The target is a chitin-binding type-3 domain-containing protein from Bifidobacterium, or possibly one domain of it: MFTGFLKDGVVVLSDDGYPIVESAKPEVPPYCKATPSYRMVGGQIIQSWAITPELGRNEAFEHYLTSQILSLDDDRALRYVALFPVWDSNGTEYKTGDRCTYEMVMYRCLADHASQPDCNPKDKPDYWQKVVKA

The starting design is a 71-residue minibinder: GKTFFEKLKEFLKEKAEKLSGENREEHIKKINEVFEIFEKASKKGIVSDEVMDAFEELLDILEIMEELEEQ

Predicted structure:
Amino acid sequence: MFTGFLKDGVVVLSDDGYPIVESAKPEVPPYCKATPSYRMVGGQIIQSWAITPELGRNEAFEHYLTSQILSLDDDRALRYVALFPVWDSNGTEYKTGDRCTYEMVMYRCLADHASQPDCNPKDKPDYWQKVVKA
Amino acid sequence: GKTFFEKLKEFLKEKAEKLSGENREEHIKKINEVFEIFEKASKKGIVSDEVMDAFEELLDILEIMEELEEQ
């Protein structure tokens, strides 16, 4: 168990200090970073983690903004059908909840599966549900 | 190939070009202003309140243009 002092958000290790409670580093998405932070709570220095886009990278910024569009609710997302990923027949792994576009129609994946050439979303209602306005 | 920003900008400008007169020019100007903010932020790699406000404005611009196109 480590002990230390908290000074301006920075931990300085010391045998005379407070207990430091570490937490597991979270899984880090592509083009992001996990940054530890520390605060004093009840005589202990508590570690937590923040996930942020990696600064100074054009790709990280674009992926972040893209994720905002891909996370829109259905009513807003339908306005961006042309920008959603086009359904790919070549063994792409789709997960329940994923949205894609086929023939300019948006579909939602109903069950985890890998795509196959003869199994497009229009013809596979067991795996795909057409996204419509509420 | 084209980046996400290029695809999005082209998509929005194509929608704006279907509008008439002042509506077309007004919305093209707004789209350009938003993308100038995105381009500056992209070079710095910073996601600020200004960027997120511009993103929300972009979503509103599309909704307005679609309403105008149908009218």
């Amino acid at each position: 168990m480590f002990t230390g002092f908290l000074k301006d958000g920075v931990v300085v290790l010391s045998d005379d200090g407070y207990p430091i409670v570490e937490s597991a580093k979270p899984e880090v998405p592509p083009y992001c970073k996990a940054t530890p932070s520390y605060r004093m709570v009840g005589g202990q220095i508590i570690q937590s983690w923040a996930i942020t886009p990696e600064l100074g990278r054009n790709e990280a910024f674009e992926h972040y903004l893209t994720s905002q569009i891909l996370s829109l609710d259905d009513d807003r997302a339908l306005r961006y059908v042309a920008l959603f990923p086009v359904w790919d027949s070549n063994g792409t792994e789709y997960k329940t909840g994923d949205r894609c576009t086929y023939e300019m129609v948006m579909y939602r994946c109903l069950a985890d599966h890998a795509s196959q050439p003869d199994c497009n979303p229009k013809d596979k209602p067991d795996y795909w549900q057409k996204v419509v306005k509420a | 190939g084209k980046t996400f920003f290029e695809k999005l900008k082209e998509f929005l400008k194509e929608k704006a070009e279907k509008l008439s007169g002042e509506n077309r020019e007004e919305h093209i100007k707004k789209i350009n202003e938003v993308f100038e903010i995105f381009e500056k932020a992209s070079k710095k790699g910073i996601v600020s309140d200004e960027v997120m406000d511009a993103f929300e404005e972009l979503l509103d611009i599309l909704e307005i243009m679609e309403e105008l196109e149908e009218q």

The site is mostly helical. The target presents a largely hydrophobic surface made of Phe61, Tyr64, Leu65, Ile69, Leu72, Tyr80 and Leu83, with Asn58 and Glu62 toward one end and Arg76 and Arg79 toward the other. All three binder helices meet it. Every structure and binding effect here is computed, not measured.

Each trial edits the incumbent, the best design so far, and is compared with it.

## Trial 1: Phe55Tyr

Phe55, in the binder's third helix, rests against the target's Leu65, Gln68 and Ile69. With Phe55Tyr, does the binder become less sticky?

Prediction: Yes, far less sticky. The variant cannot be placed reliably on the target. Tyrosine adds only a hydroxyl, but this mostly greasy spot may offer it neither room nor a hydrogen-bond partner. Phe55 stays.

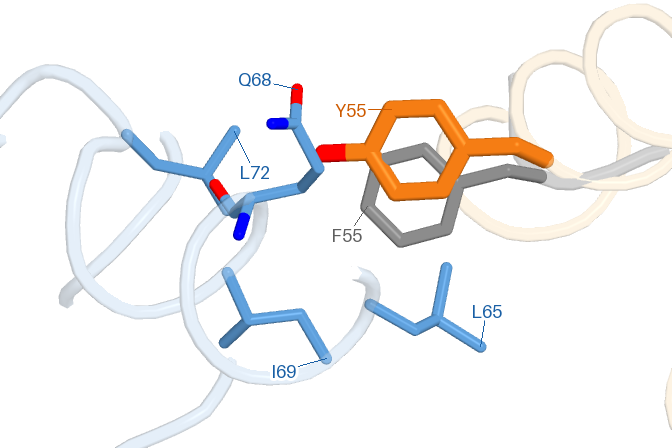
Phe55Tyr overlaid on the earlier pose near target Leu65, Gln68 and Ile69, with the old side chain gray, the new one orange and target residues blue. Each close-up shows one of several predicted models, with close polar atoms joined by dashes; the text goes by what most predictions agree on, which may be fewer bonds.

## Trial 2: Glu66Lys

Further along that helix, Glu66 leans on the target's Arg79 and forms a salt bridge with it. Is Glu66Lys an upgrade?

Prediction: No, a large downgrade, with no dependable binding pose. Lysine brings a positive charge toward an already positive patch, so repulsion is the likely cause. Glu66 stays.

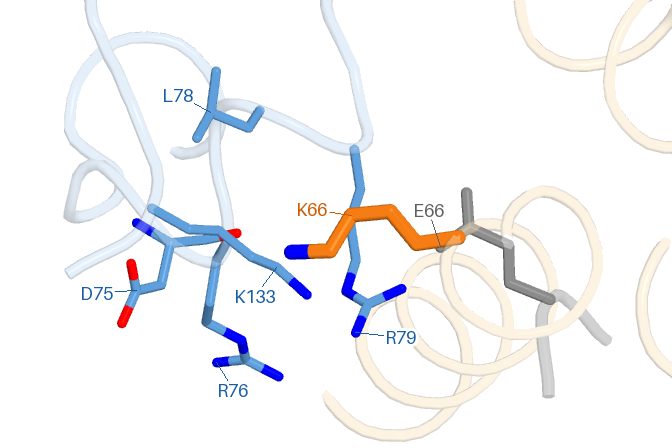
Glu66Lys overlaid on the earlier pose near target Arg76 and Arg79.

## Trial 3: Phe11Leu

Phe11, in the binder's first helix, contacts the target's Tyr80 and Ala82. What is the expected affinity change for Phe11Leu?

Prediction: A decrease, and the pose becomes uncertain. Leucine is still hydrophobic, but it probably cannot replace the broad, flat ring against target Tyr80. The edit is dropped.

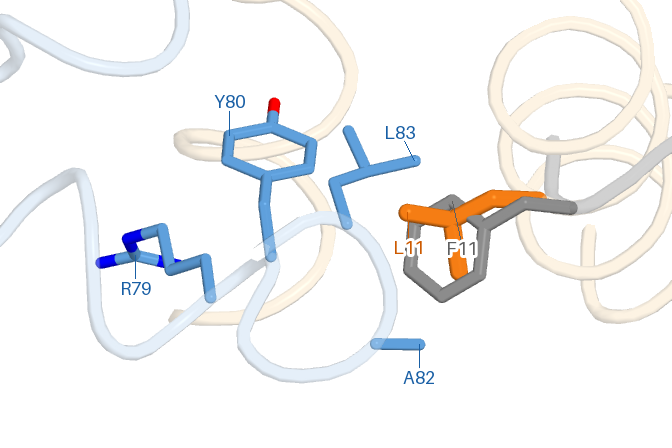
Phe11Leu beside target Arg79, Tyr80, Ala82 and Leu83.

## Trial 4: Glu63Asp

Glu63, in the third helix, forms a salt bridge with the target's Arg76 and lies against its Arg79. Does Glu63Asp raise, lower or preserve binding?

Prediction: It raises it. The shorter acid pairs with both arginines. At the far end of the site, binder Thr3 and the backbone of Phe4 gain hydrogen bonds to target Glu62, while binder Phe5 loses its packing there. Either rearrangement could contribute. Asp63 joins the incumbent.

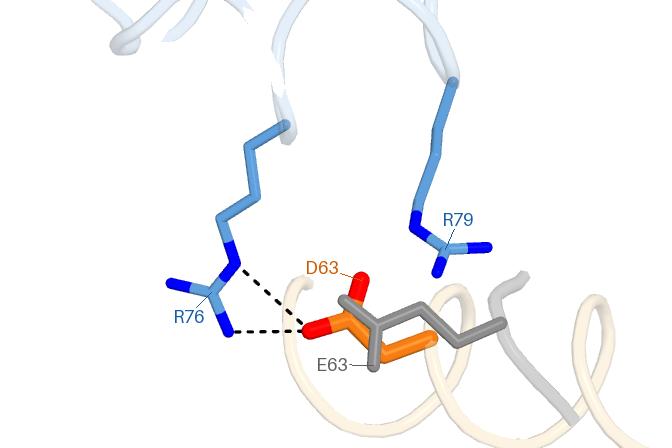
Glu63Asp with target Arg76 and Arg79.

## Trial 5: Phe4Arg

The binder's Phe4 now touches the target's Leu65, Thr66, Ile69 and Leu83, and its backbone hydrogen-bonds to target Glu62. Is the Phe4Arg variant a weaker or stronger partner?

Prediction: Weaker, it appears. Arginine keeps the backbone bond, still meets target Leu65 and Ile69, and adds hydrogen bonds to Thr66 and the Leu83 backbone. These apparently do not repay the cost of putting a charge on a hydrophobic patch. Binder Phe55 and Leu62 also lose some packing. The edit is dropped.

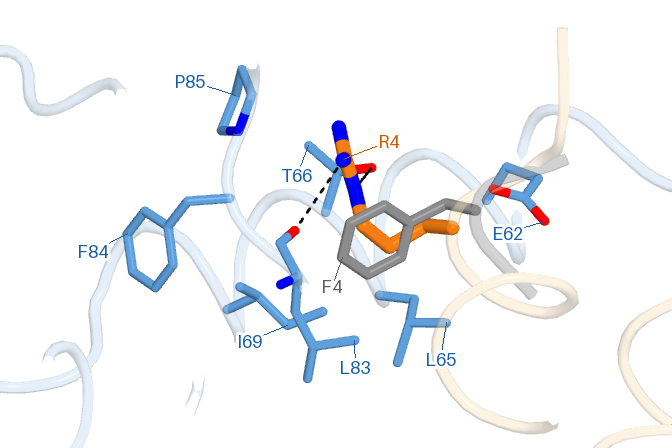
Phe4Arg among target Glu62, Leu65, Thr66, Ile69 and Leu83.

## Trial 6: Leu12His

Leu12, in the first helix, has no consistent contact with the target. Say we engineer Leu12His into the binder. Gain, loss or no real change in binding?

Prediction: Gain. Histidine both rests against target Tyr80 and hydrogen-bonds to it. A polar ring plausibly suits tyrosine, which offers a flat face and a hydroxyl. Elsewhere, binder Leu8 picks up target Ile69, while binder Met52 and Phe55 each give up some packing. His12 is carried forward.

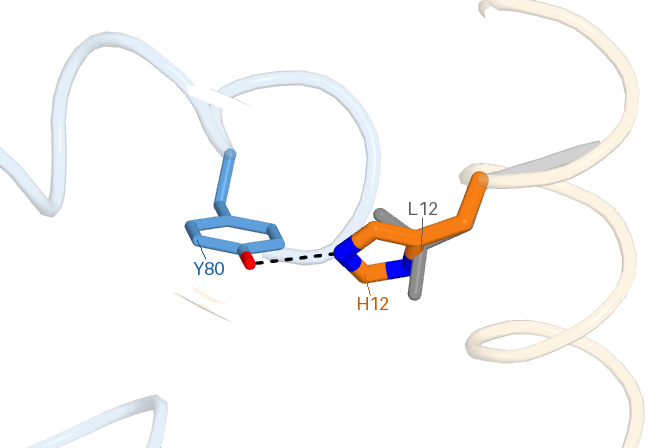
Leu12His beside target Tyr80.

## Trial 7: Phe5Asn/Phe38Glu/Leu58Tyr/Glu66Gln

The binder's Phe5 and Phe38 both cover the target's Phe61 and Leu65. Binder Leu58 grazes target Tyr80, and Glu66 pairs with target Arg79. Does Phe5Asn/Phe38Glu/Leu58Tyr/Glu66Gln make the binder less sticky?

Prediction: Yes, much less, and no trustworthy pose emerges. Replacing two rings with an amide and an acid probably strips the cover from a hydrophobic patch, though the four effects cannot be separated. None of the edits is kept.

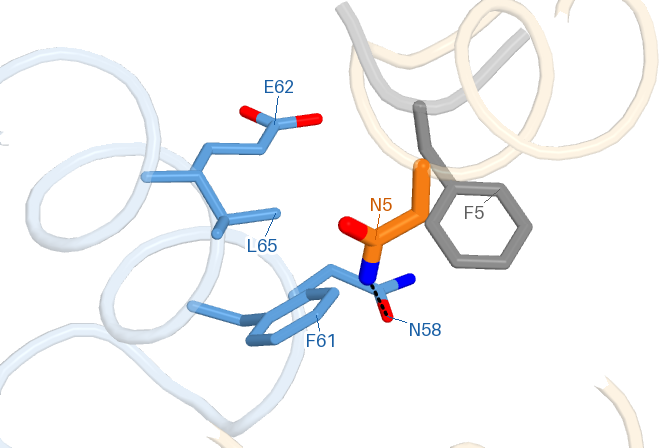
Phe5Asn near target Asn58, Phe61, Glu62 and Leu65.

## Trial 8: Leu8Met/Ala41Met/Glu56Ala/Glu66Gln

Binder Leu8 touches the target's Ile69 and Tyr80, and binder Ala41 meets its Phe61. Glu56 and Glu66 form salt bridges with target Arg76 and Arg79, respectively. Is Leu8Met/Ala41Met/Glu56Ala/Glu66Gln an upgrade?

Prediction: No, a steep downgrade. Met8 shifts to target Leu65, Met41 only brushes Phe61, and both salt bridges go, although Gln66 still lies against Arg79. Disturbed hydrophobic packing is one plausible cause, but no single edit can be blamed. The incumbent stands.

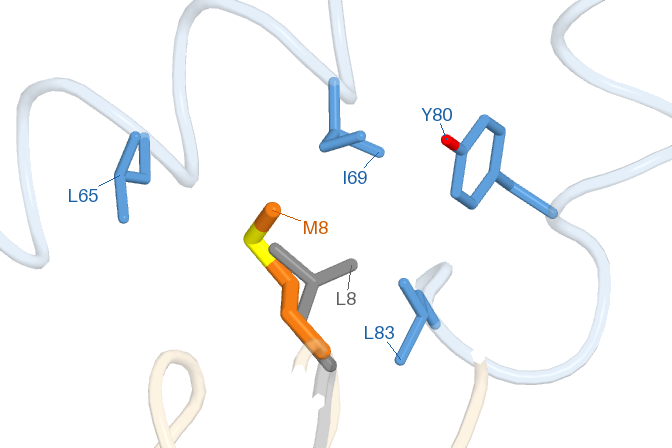
Leu8Met with target Leu65, Ile69, Tyr80 and Leu83.

## Trial 9: Phe4Met/Val47Ile/Met52Asp/Leu62Met

Binder Phe4 spans the target's Glu62, Leu65, Thr66, Ile69 and Leu83. Val47, in a binder loop, contacts target Phe61 and Tyr64. Binder Met52 skims that same tyrosine, and binder Leu62 meets target Arg79 and Tyr80. What affinity change is expected for Phe4Met/Val47Ile/Met52Asp/Leu62Met?

Prediction: An increase. Asp52 makes a hydrogen bond to target Tyr64, while Ile47 and Met62 keep their predecessors' partners. Met4 covers less, retaining Leu65, Thr66 and the backbone bond to Glu62. Binder Lys7 and Leu8 now reach target Leu83, and Phe11 shifts from it to Arg79. The new bond and the repacking may both help, and all four edits enter the incumbent together.

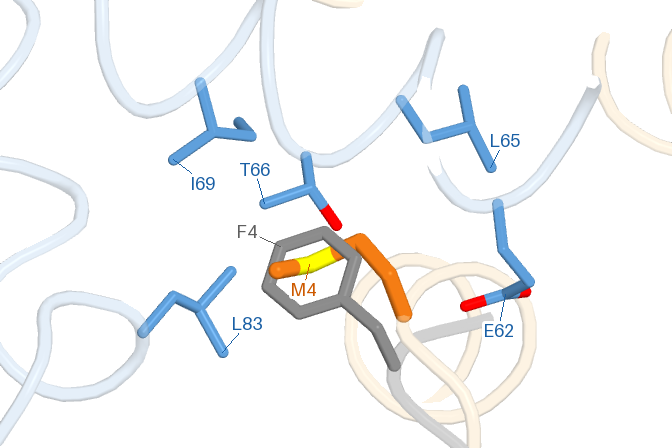
Phe4Met among target Glu62, Leu65, Thr66, Ile69 and Leu83.

## Trial 10: Lys43Ala

Lys43, in the binder's second helix, makes no lasting target contact. Does Lys43Ala raise, lower or preserve binding?

Prediction: It preserves it. Alanine comes only marginally into contact with target Pro53, suggesting that this position lies outside the working interface. Lys43 stays.

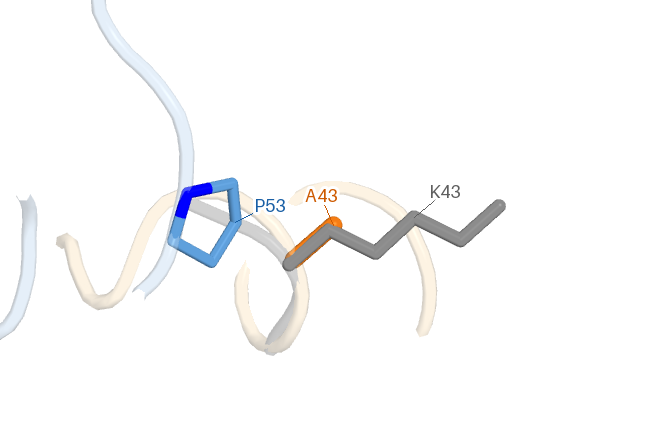
Lys43Ala near target Pro53, with the old binder overlaid on the new pose.

## Trial 11: Leu8Phe/Phe38Lys/Ile46Ser/Asp52Ser

Binder Leu8 now sits among the target's Leu65, Ile69, Tyr80 and Leu83, and Phe38 covers target Phe61 and Leu65. In the binder's loop, Ile46 has no regular partner, while Asp52 hydrogen-bonds to target Tyr64. Is Leu8Phe/Phe38Lys/Ile46Ser/Asp52Ser a weaker or stronger partner?

Prediction: Much weaker, it appears. Phe8 keeps all four neighbors and Ser46 still has none, but Lys38 loses target Leu65 and Ser52 loses the hydrogen bond. Binder Ala41 and Ser42 also give up contacts, despite a new salt bridge from binder Glu70 to target Lys133. A charge beside target Phe61 is a reasonable suspect, though it is not tested alone. The set is dropped.

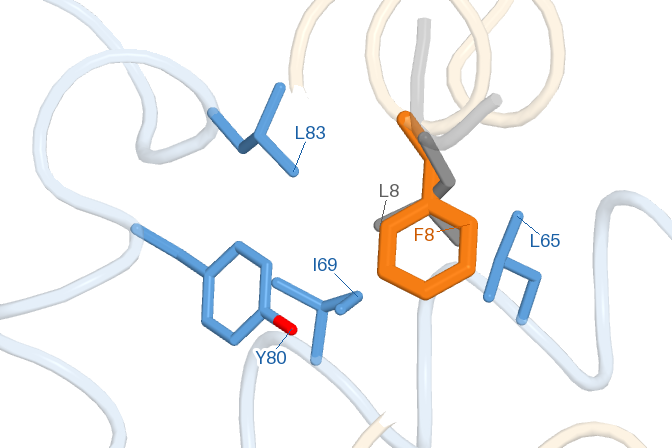
Leu8Phe among target Leu65, Ile69, Tyr80 and Leu83.

## Trial 12: Asp63His

The binder's Asp63 pairs with both Arg76 and Arg79 on the target. Say we put in Asp63His. Gain, loss or no real change?

Prediction: No real change. Histidine gives up both salt bridges but lies against Arg79 and hydrogen-bonds to it, which may compensate. So despite aspartate's earlier gain, this design does not seem to need a charge here. Asp63 stays.

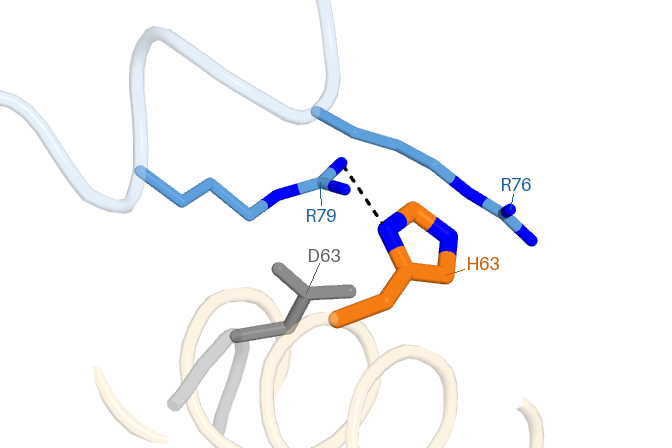
Asp63His with target Arg76 and Arg79.

## Trial 13: Ile46Val

The binder's loop residue Ile46 has no stable contact with the target. With Ile46Val, does the binder become less sticky?

Prediction: No, about equally sticky. Valine makes no contact either, so trimming one carbon presumably goes unnoticed at the interface. Ile46 stays.

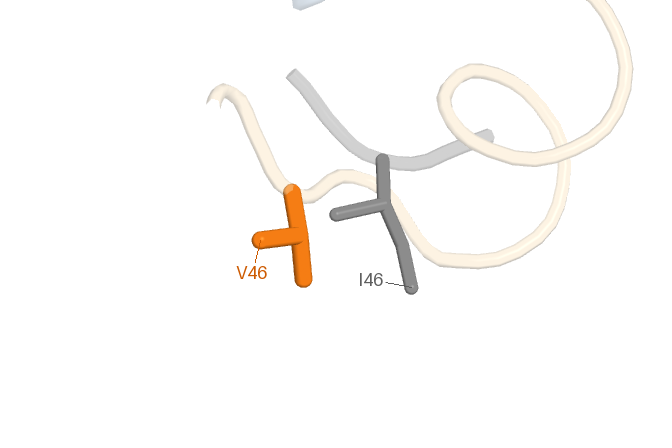
Ile46Val, with no target residue close enough to be drawn.

## Trial 14: Glu56Gly

Glu56, in the binder's third helix, forms a salt bridge with target Arg76. Is Glu56Gly an upgrade?

Prediction: No, more of a sidegrade. The bridge disappears with the side chain. Binder Asp60 and Asp63 also pair with Arg76 in the incumbent, so a third acid may be redundant. The incumbent is unchanged.

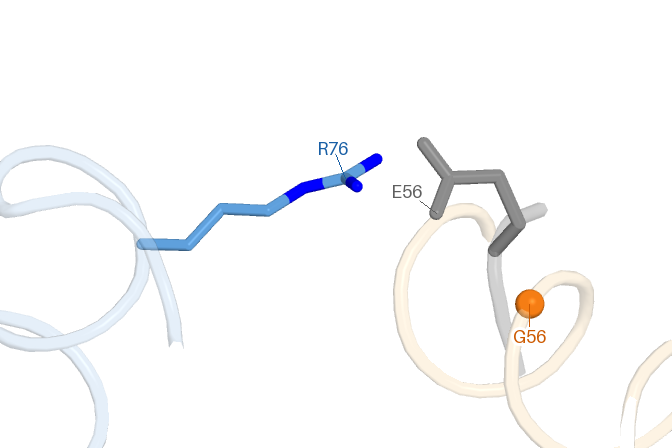
Glu56Gly near target Arg76.

## Trial 15: Glu56Asn

Binder Glu56 and its salt bridge to target Arg76 are still in place. What is the expected affinity change for Glu56Asn?

Prediction: None to speak of. The shorter, neutral amide finds no steady partner. Two quite different replacements now suggest that this bridge contributes little. Glu56 stays.

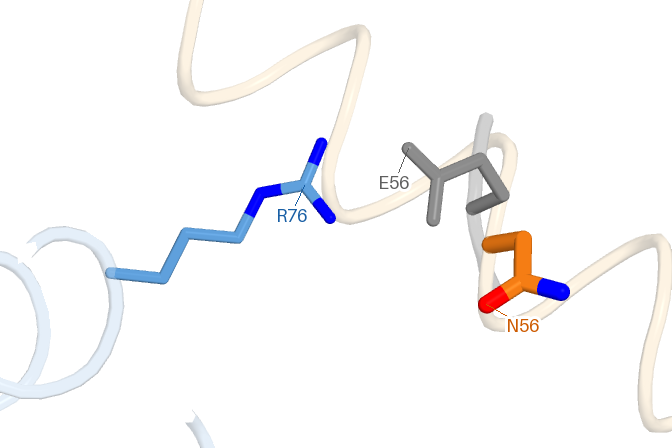
Glu56Asn near target Arg76.

## Trial 16: Asp60Asn

One helical turn along, binder Asp60 also forms a salt bridge with target Arg76. Does Asp60Asn raise, lower or preserve binding?

Prediction: It preserves it. Asparagine has nearly the same shape and holds Arg76 through a hydrogen bond, which appears sufficient with other acids nearby. Asp60 stays.

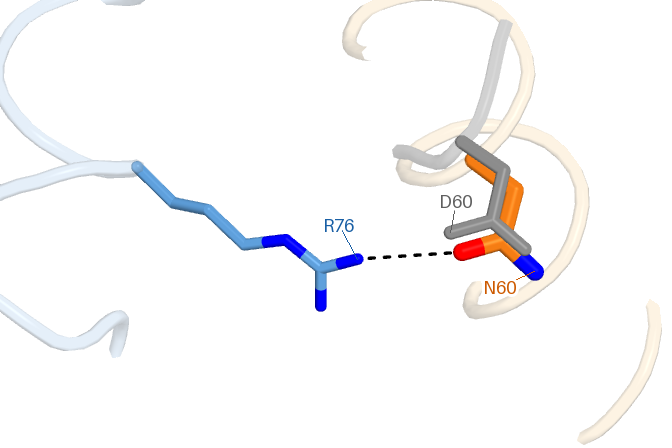
Asp60Asn beside target Arg76.

## Trial 17: Ala41Asn/Ser42Gln/Gly45Thr/Asp63Trp

Binder Ala41 and Ser42 touch the target's Phe61. Ser42 also has a backbone hydrogen bond with target Asn58, which binder Gly45 just reaches. Asp63 pairs with both target arginines. Is Ala41Asn/Ser42Gln/Gly45Thr/Asp63Trp a weaker or stronger partner?

Prediction: Apparently neither. Gln42 keeps target Phe61 but loses the hydrogen bond, Asn41 makes only slight contact, and Thr45 makes none. Trp63 lies against Arg79, and the salt bridges from binder positions 60 and 63 vanish. The contacts do not explain why so many losses cost so little. The incumbent stands.

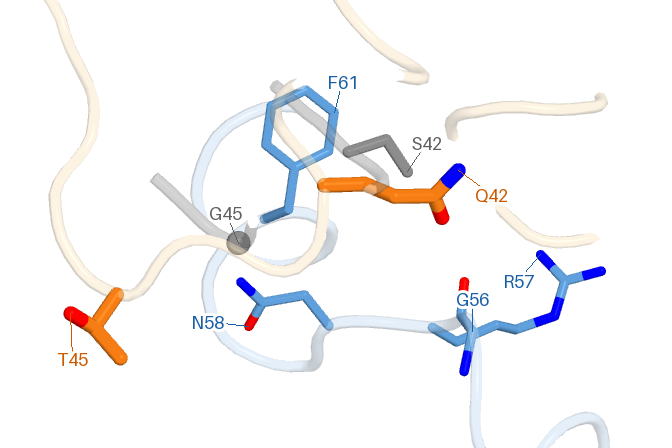
Ser42Gln and Gly45Thr near target Arg57, Asn58 and Phe61.

## Trial 18: Phe5His/Ser42Ala/Phe55Gln/Leu58Ser

Binder Phe5 covers the target's Phe61 and Leu65, and binder Ser42 meets its Asn58 and Phe61. Binder Phe55 rests on target Leu65, Gln68 and Ile69, while binder Leu58 lightly touches target Tyr80. Say we engineer in Phe5His/Ser42Ala/Phe55Gln/Leu58Ser. Gain, loss or no real change?

Prediction: A large loss, with no reliable pose. Three hydrophobic side chains turn polar at once, which could undermine both the interface and the binder's own core. The result fits the earlier setback with tyrosine at position 55, but does not isolate that position. None of the edits is kept.

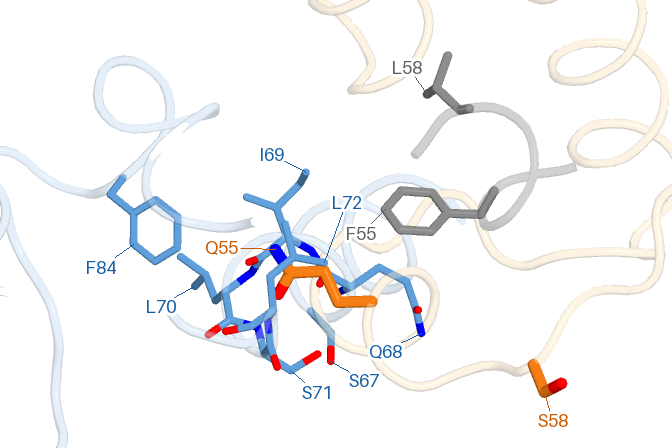
Phe55Gln and Leu58Ser overlaid on the earlier pose near target Gln68, Ile69 and Leu72.

## Trial 19: Glu66Tyr

In the incumbent, binder Glu66 lies against target Arg79 but no longer forms a salt bridge with it. Does Glu66Tyr make the binder less sticky?

Prediction: No, about as sticky as before. Tyrosine rests against Arg79 too, and binder Lys43 gains a backbone hydrogen bond with target Arg57. Since a neutral ring is tolerated, lysine's earlier trouble probably came from adding positive charge more than from removing the acid. Glu66 stays.

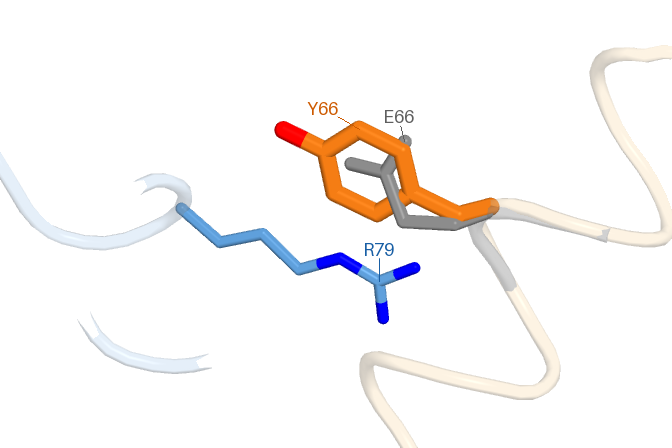
Glu66Tyr beside target Arg79, with the old binder overlaid on the new pose.

## The final design

The best design overall is the incumbent from trial 9, carrying Phe4Met/Leu12His/Val47Ile/Met52Asp/Leu62Met/Glu63Asp. It is predicted to bind far better than the start, with a confidently modelled interface.

Its sequence is: GKTMFEKLKEFHKEKAEKLSGENREEHIKKINEVFEIFEKASKKGIISDEVDDAFEELLDIMDIMEELEEQ

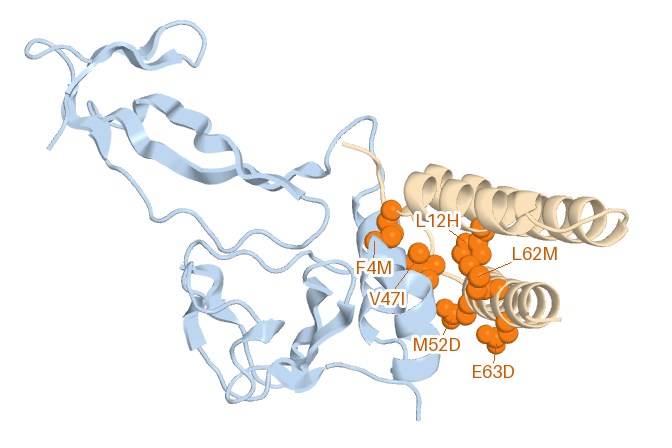
The whole final complex, with the target pale blue, the binder pale orange and side chains that differ from the start as orange spheres.

## What this target wants

The predictions favor hydrophobic cover over the target's Phe61, Leu65, Ile69, Tyr80 and Leu83. Single edits support phenylalanine at binder positions 55 and 11, and a nonpolar side chain over arginine at 4. Binder Phe5, Leu8 and Phe38 also look worth keeping, although they were only changed alongside other residues. Ile47 and Met62 extend this nonpolar face.

The target's tyrosines offer places for polar partners. Histidine at binder position 12 is favored against Tyr80, and aspartate at 52 bonds to Tyr64 as part of a favorable group of edits.

Facing target Arg76 and Arg79, the predictions favor acidic or neutral side chains. Aspartate beats glutamate at binder position 63, yet the acids at 56, 60, 63 and 66 can each be replaced in the final design with little computed effect. Binder positions 43 and 46 also tolerate the small changes tried.

The things to avoid are a positive charge at binder position 66 and polar or charged groups in the middle of the hydrophobic face, where even one added hydroxyl carries a large predicted cost.